Changing a nanobody against the flagellar protein FlbD

How does a binder cover a surface that is both charged and greasy? The site considered here, on the flagellar protein FlbD from Mobiluncus, sets arginines and acidic residues beside leucine, isoleucine and tyrosine, across beta strands and their neighboring loops. Covering nonpolar groups is usually rewarding, while taking water away from a charge is costly unless a partner replaces it. Every structure and outcome described here is computed, not measured.

The target sequence is: MIALKRLGGSEFVLNADLIERVESAPDTIIVMVDATRYIVEQTVTEVIELIREDRARLLARVEELIQEDNQKTTAPVQLSVAYSSPGKEE

The starting nanobody is: DVQLVESGGGLVNPGGSLRLSCAASGRTSAILATGWFRQAPGKEREFVVAISDRGTTYDAVSLEGRFTISRDNAKNTVYLQINSLRPEDTAVYYCASSAVLNEEEVYEASEYDYWGQGTLVTVSS

Predicted structure:
């Protein structure tokens, strides 16, 4: 999701994965896969950078979650066979 | 920014016709949709018709095709032709423009960024 501002209007949030293309004519026009069009205050370069940053943050968060899981599994924990067997009453 | 000026309002007899104009100035390349709304005394603002920058039109079904929108790109002007005028068509008519074209939201006043001051249409009773 990226935050944009419609030309002369309010901020809005857009799913960047649904962008078909971005044009300059001369203002920046975002064309969505469903044919919705937005004229925005950001330049084409700014839109590209917003998309790249959004993807970079997503990947960084994935790496953080992987590190968190590794820290949980690398603690001194022994697995045991003392878990409940199927069909055992509680 | 976009400025919109409506004109062409006035007093008309029932069954008559009237053409309203909406002249746009300023950053007119930022207009993806132009719409007409109206507000009768004591009522909420009501969608009438809209036209996209590519010429697609959007009508209010309840108005039975009596309202026709057109555009003259050379003059940056949008027209509203009102036919078979009725007393209930008495209202202030507003032109509005949007930097967004979403066919599901084109009828919503909240989707329009710039508004004219309005022009009064009075149909005698």
């Amino acid at each position: 999701m990226i935050a944009l501002k419609r030309l002369g209007g309010s901020e809005f949030v857009l799913n960047a994965d649904l962008i078909e293309r971005v044009e300059s004519a001369p203002d920046t026009i975002i064309v969505m896969v469903d044919a919705t069009r937005y004229i925005v205050e950001q330049t084409v370069t700014e839109v590209i950078e917003l998309i790249r940053e959004d993807r970079a943050r997503l990947l960084a968060r994935v790496e953080e979650l992987i590190q968190e899981d590794n820290q949980k599994t690398t603690a001194p924990v022994q697995l045991s066979v003392a878990y409940s067997s199927p069909g055992k009453e509680e | 920014d976009v400025q919109l000026v409506e004109s062409g309002g006035g007093l008309v007899n029932p069954g008559g016709s009237l053409r309203l104009s909406c002249a746009a100035s300023g950053r007119t390349s930022a207009i993806l949709a132009t719409g007409w709304f109206r507000q009768a005394p004591g009522k909420e603002r009501e969608f009438v018709v809209a036209i996209s920058d590519r010429g697609t039109t959007y009508d209010a079904v309840s108005l039975e095709g009596r309202f026709t929108i057109s555009r003259d790109n050379a003059k940056n002007t949008v027209y509203l032709q009102i036919n078979s005028l009725r007393p209930e068509d008495t209202a202030v008519y507003y032109c509005a423009s949007s930097a967004v074209l979403n066919e599901e939201e084109v009828y919503e006043a909240s989707e329009y960024d710039y508004w004219g001051q309005g022009t009064l249409v009075t149909v005698s009773s």

Residues are numbered sequentially along each chain, without an antibody numbering scheme. In the starting model, the nanobody's CDR3 loop makes backbone hydrogen bonds with target R37 and I39 and reaches target R6. CDR1 lies against target L7, D27 and the strand from R37 to I39, while CDR2 meets R37. Each round changes the running best, which is initially the starting nanobody.

Round 1 makes two CDR1 changes, S29->T and L32->Y. Binder S29 hydrogen-bonds to target D27, and L32 rests against target R37, Y38 and I39. Computed binding goes down sharply, and no reliable bound arrangement emerges. Tyrosine may be too bulky for the leucine's place, although the threonine could also contribute.

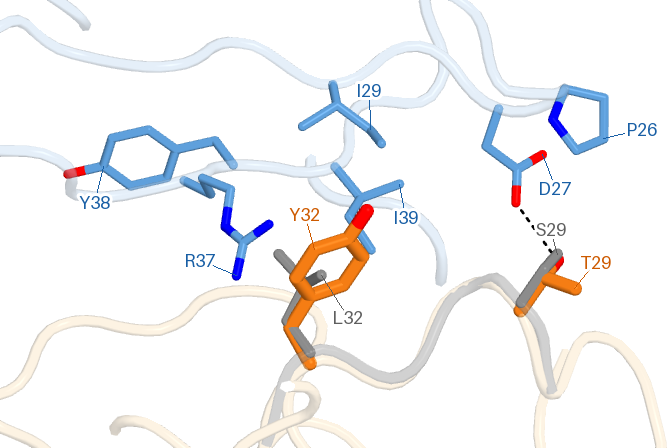
L32->Y and S29->T near target D27, R37, Y38 and I39, with old side chains gray, new ones orange and target residues blue. Throughout, dashed lines are the polar contacts of just the one model drawn; the text counts only contacts that most of the models share.

Round 2 combines L32->F with L101->F in CDR3, where the backbone of L101 hydrogen-bonds to that of target R37. The variant is a much poorer predicted binder and cannot be placed with confidence. Both rings would lie beside the same target strand, and either might crowd it.

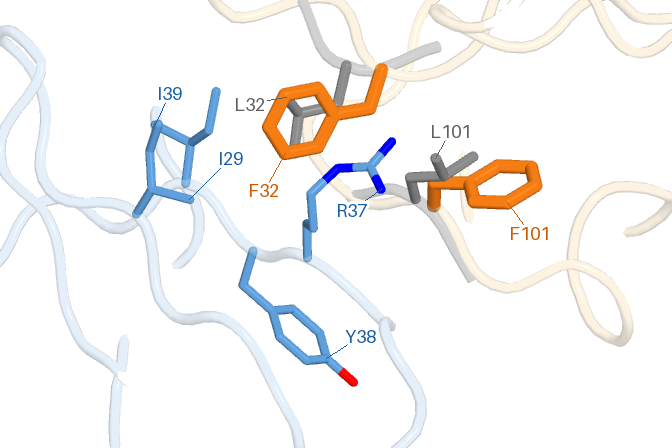
L32->F and L101->F near target R37, Y38 and I39.

Round 3 tries N102->D and D113->F, both in CDR3. Binder N102 leans on target T36, and D113 forms a salt bridge with target R6. Computed binding is about unchanged, so the starting design stays. D102 still touches T36, and F113 lies against R6, G8 and G9. However, R6 loses its hydrogen bonds to binder S98 and the E111 backbone, along with its salt bridge to E111. New packing may roughly offset these polar losses.

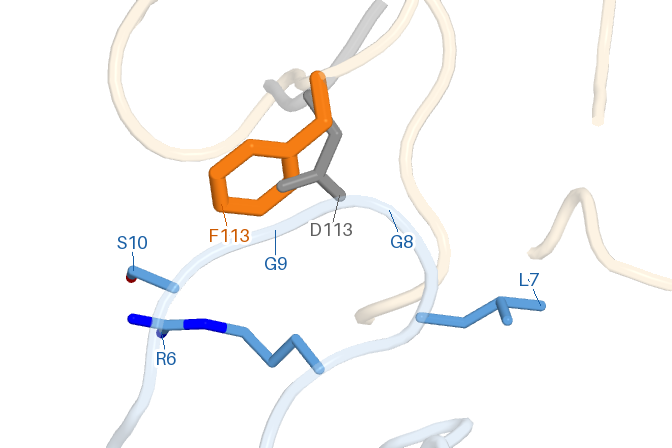
D113->F near target R6, G8 and G9.

Round 4 replaces the same salt-bridging aspartate with a single change, D113->T. The modelled interface improves, and this becomes the running best. T113 only grazes target G8 and G9. The hydrogen bonds from S98 and E111 to target R6 again disappear, but the E111 salt bridge survives. The contacts do not explain the gain, though they suggest that one acidic partner is enough for R6.

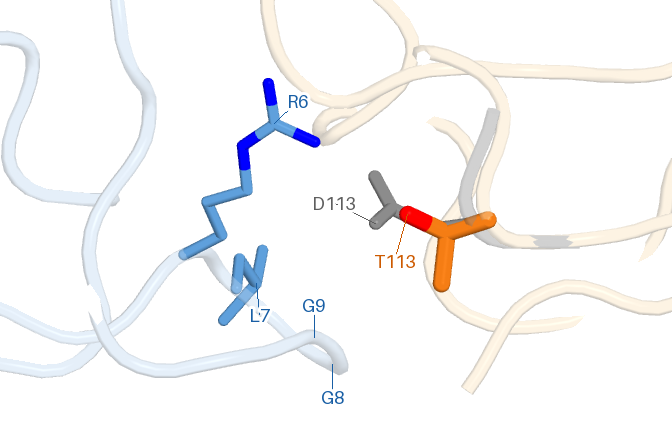
D113->T near target R6, G8 and G9.

Round 5 brings A99->V and E105->L to CDR3. Binder A99 makes a backbone hydrogen bond with target I39, while E105 has no lasting contact. The pair is predicted to stabilize the complex, and both changes are carried forward. V99 keeps the backbone bond and adds packing against target R6 and I39, and binder N102 gains a hydrogen bond to T36. L105 makes no lasting contact either. Valine suits extended backbones and plausibly fills space that alanine leaves open, but its share of the gain is not isolated.

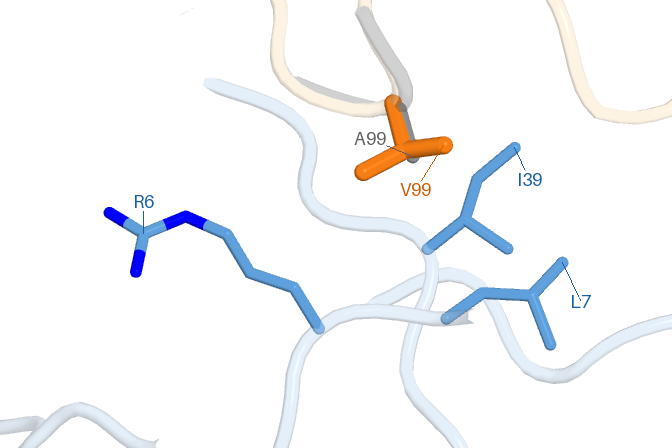
A99->V near target R6, L7 and I39.

Round 6 pairs V99->A with E103->S, replacing the valine that lies against target R6 and I39 and a glutamate with no persistent contact. The modelled interface deteriorates greatly. A99 retains the backbone bond but loses the side-chain packing, and S103 finds no steady partner. The missing valine is the likelier cause, although an indirect effect from position 103 remains possible.

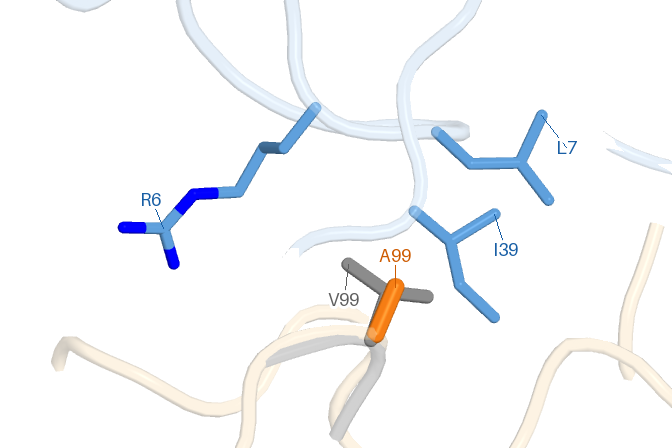
V99->A near target R6, L7 and I39.

Round 7 tests R27->W in CDR1 and D53->Q in CDR2. In the running best, binder R27 lies against target L7 and forms a salt bridge with target D27, while binder D53 forms one with target R37. The calculation strongly disfavors the pair and yields no dependable complex. Neither replacement is charged, so losing either ion pair could be responsible.

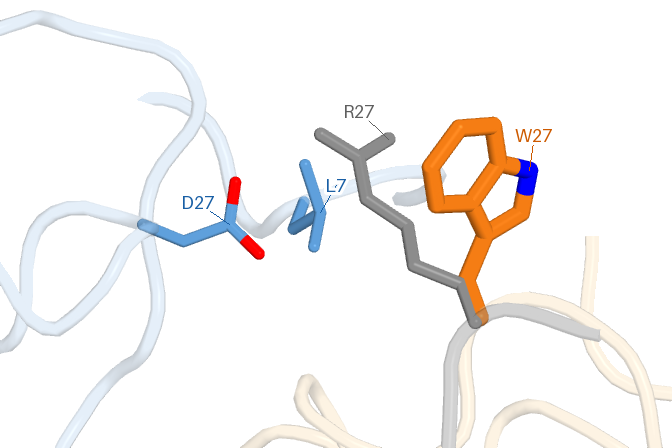
R27->W near target L7 and D27, with the variant laid onto the earlier design's pose.

Round 8 introduces L101->D and N102->S. Binder L101 bonds to target R37 through its backbone, and N102 both touches and hydrogen-bonds to target T36. Computed binding goes up, and both changes join the running best. D101 keeps the backbone bond while adding packing and a salt bridge with R37. S102 stays against T36 without the hydrogen bond, and binder L32 picks up packing on Y38. A negative charge beside the arginine is the probable benefit, though the serine may contribute.

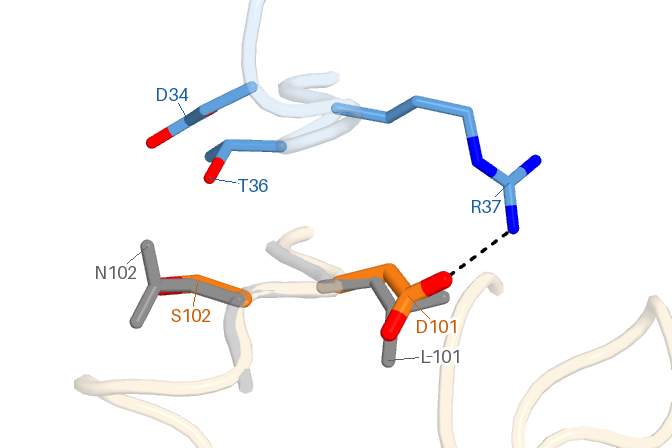
L101->D and N102->S near target D34, T36 and R37.

Round 9 applies V99->A and D101->L, exchanging the side chains that contact target R6 and I39, and target R37, respectively. This is a far poorer predicted binder. Both backbone hydrogen bonds remain, but the side-chain packing and the salt bridge from position 101 are gone. Backbone pairing apparently needs support from suitable side chains, although the cost cannot be divided between the two changes.

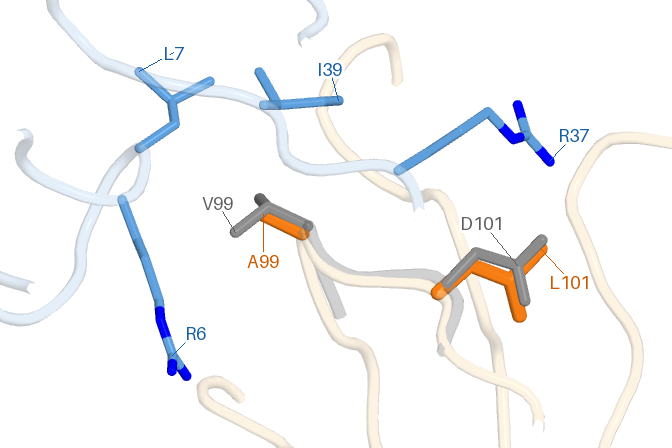
V99->A and D101->L near target R6, L7, R37 and I39.

Round 10 makes A30->P in CDR1, where the alanine lightly brushes target L7, D27 and I39. The change is predicted to destabilize the complex substantially. P30 settles against L7 and binder L105 against Y38, but binder R27 loses its packing on L7. Proline restricts the backbone and removes its amide hydrogen, so it may reshape the loop at a cost that new contacts do not repay.

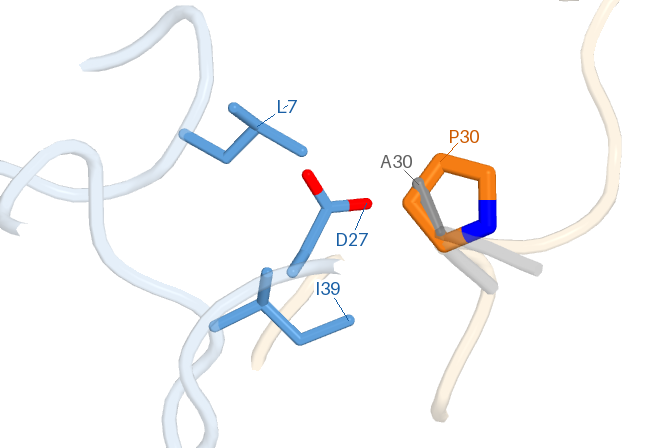
A30->P near target L7, D27 and I39.

Round 11 couples L32->F with S52->W in CDR2. Binder L32 covers target R37, Y38 and I39, and S52 just reaches R37. Computed binding falls steeply, with no trustworthy placement of the nanobody. Both side chains grow near R37, which suggests overcrowding.

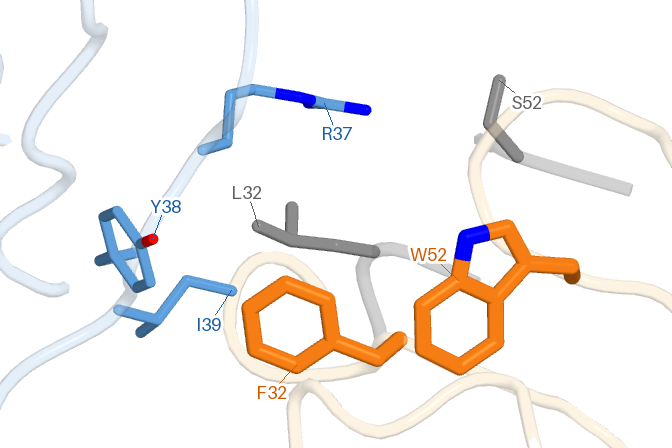
L32->F and S52->W near target R37, Y38 and I39.

Round 12 tries L32->I and V100->Q, at positions that both rest on target Y38. The pair is heavily disfavored by the calculation, which settles on no clear binding mode. Isoleucine is the same size as leucine but branches nearer the backbone, and glutamine brings a polar amide to a nonpolar contact. Either shape or polarity could be the problem.

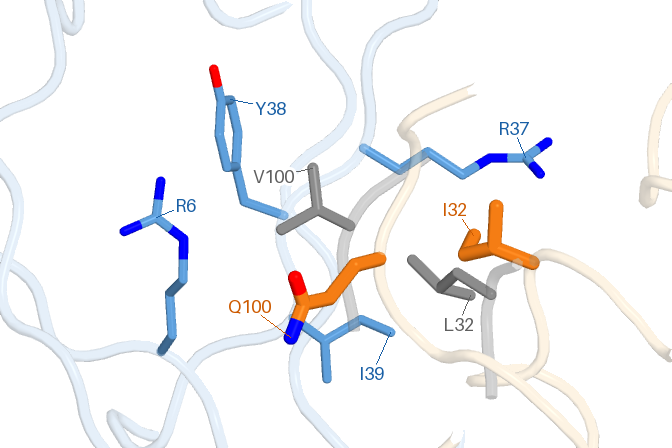
L32->I and V100->Q near target R6, R37, Y38 and I39.

Round 13 combines R54->W with V100->G. Binder R54, in CDR2, lies against target R37 and close to the positive charges of both R21 and R37, while V100 contacts Y38. The variant is a much poorer predicted binder, with no credible docked structure. Glycine removes the side chain facing Y38 and may loosen CDR3, plausibly outweighing any relief of repulsion. The tryptophan could carry its own cost.

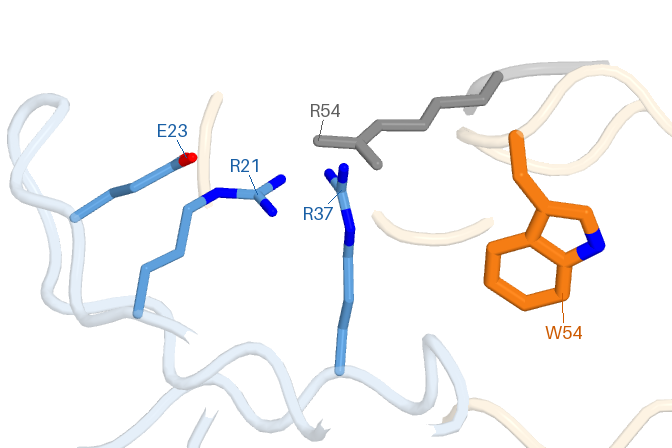
R54->W near target R21, E23 and R37.

Round 14 places S29->R and L32->D in CDR1. In the running best, S29 skims target A25, P26, D27 and I39, and L32 lies across R37, Y38 and I39. Computed binding drops severely, and the position of the nanobody becomes uncertain. Although each new charge has an opposite charge nearby, aspartate would give up leucine's nonpolar packing, and arginine may not fit where serine does.

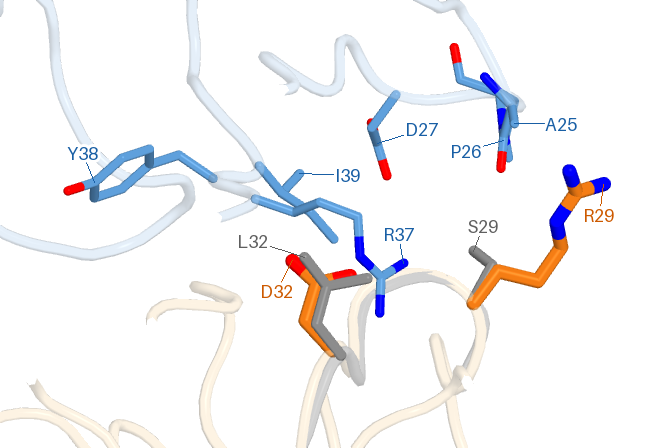
L32->D and S29->R near target D27, R37, Y38 and I39, with the variant laid onto the earlier design's pose.

Round 15 makes I31->Y, at a CDR1 residue in marginal contact with target I39. The modelled interface deteriorates. Y31 reaches I39 no better, and binder R27 loses its packing on target L7. The ring may disturb the loop while adding nothing to the interface.

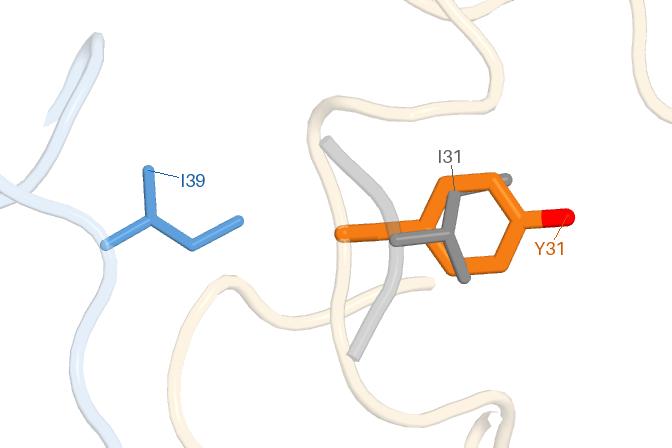
I31->Y near target I39.

Round 16 tests S29->L and T113->S. Binder S29 lightly meets the target loop from A25 to D27, as well as I39, and T113 grazes target G8. The pair is predicted to destabilize the complex greatly, and no convincing arrangement is found. Such light contacts explain little, though leucine may need more room than position 29 offers.

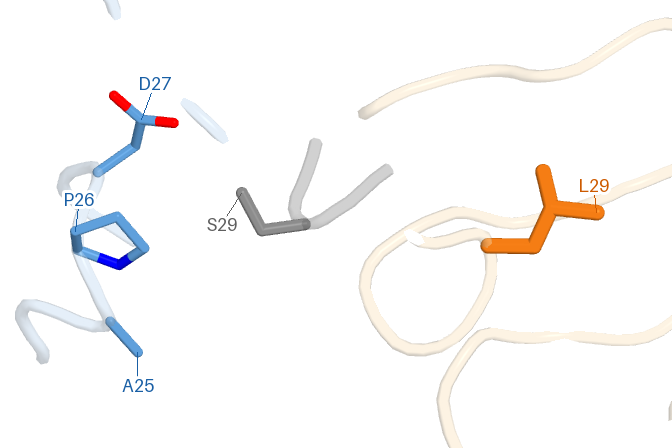
S29->L near target A25, P26 and D27, with the variant laid onto the earlier design's pose.

Round 17 makes E111->Y, replacing the CDR3 glutamate that forms a salt bridge with target R6. Computed binding goes down. Y111 lies against R6, but a neutral ring cannot balance its charge. Because this change is made alone, it is good evidence that the calculation prefers the ion pair here.

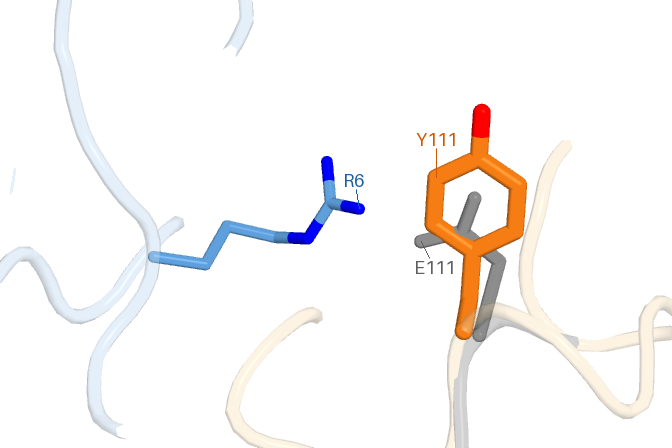
E111->Y near target R6.

Round 18 changes CDR2 with D53->I and R54->W. Binder D53 forms a salt bridge with target R37, while R54 touches R37 and sits near the like charge of R21. The result is a poorer predicted binder. W54 packs against R37, but I53 has no stable contact. Binder D101 also loses its packing and salt bridge with R37, and L32 its packing on Y38. Leaving R37 without these acidic partners probably costs more than removing the repulsion gains.

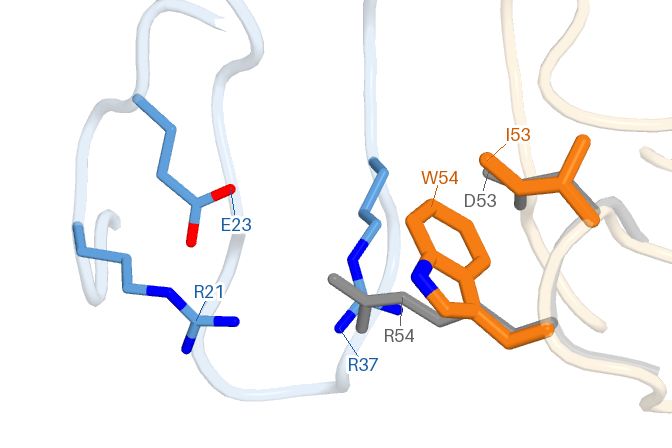
R54->W and D53->I near target R21, E23 and R37.

Round 19 makes L105->P, at a CDR3 residue that only brushes target Y38. The change is strongly disfavored by the calculation, and no well-defined complex emerges. So slight a contact hardly accounts for this. More likely, proline distorts the loop that presents residues 99 to 102 to the target.

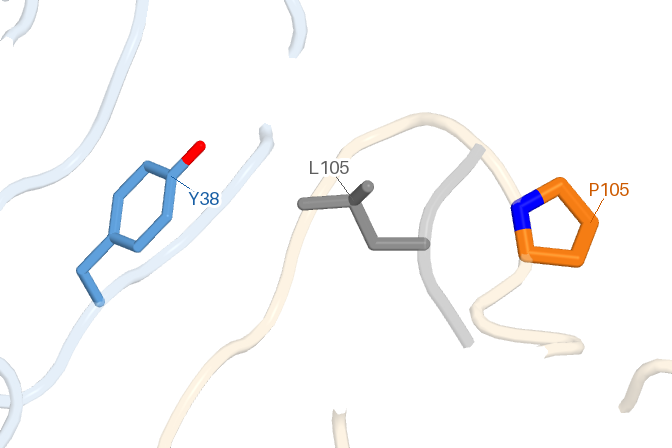
L105->P near target Y38, with the variant laid onto the earlier design's pose.

The best design overall is the one from round 8, carrying A99->V, L101->D, N102->S, E105->L and D113->T. It is a far better predicted binder than the starting nanobody, and its interface is modelled with confidence.

Its sequence is: DVQLVESGGGLVNPGGSLRLSCAASGRTSAILATGWFRQAPGKEREFVVAISDRGTTYDAVSLEGRFTISRDNAKNTVYLQINSLRPEDTAVYYCASSVVDSEELVYEASEYTYWGQGTLVTVSS

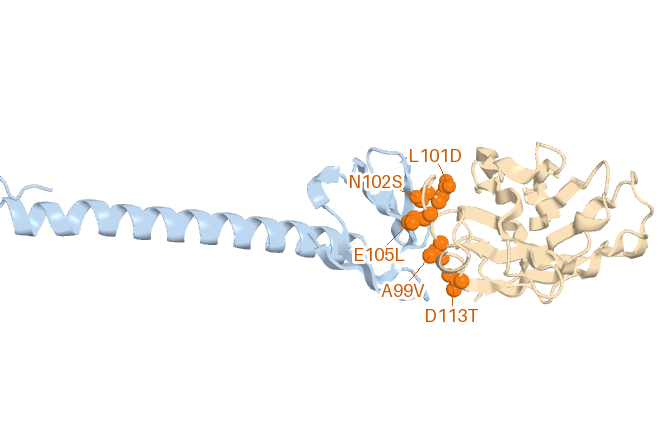
The whole final complex, with the target pale blue, the binder pale orange and side chains that differ from the start as orange spheres.

Against this target, the predictions favor a CDR3 that pairs its backbone with the strand from R37 to I39 and supports that pairing with fitted side chains. Binder V99 supplies compact nonpolar packing against target R6 and I39, V100 covers Y38, and S102 rests on T36. In CDR1, leucine at 32 spans target R37, Y38 and I39. Every variant that replaces it is strongly disfavored, though each also carries another change.

The predictions also favor opposite charges for the target's charged residues: binder D53 and D101 for target R37, binder E111 for target R6, and binder R27 for target D27, with added packing on L7. A further acid is not always useful, since neutral threonine is preferred to aspartate at 113.

The calculations argue against proline at binder positions 30 and 105 and tyrosine at 31 and 111. With less certainty, because the changes come in pairs, they also argue against enlarging 29, placing rings at 32 or 52, shrinking 99 or 100, and removing the acidic partners of target R37.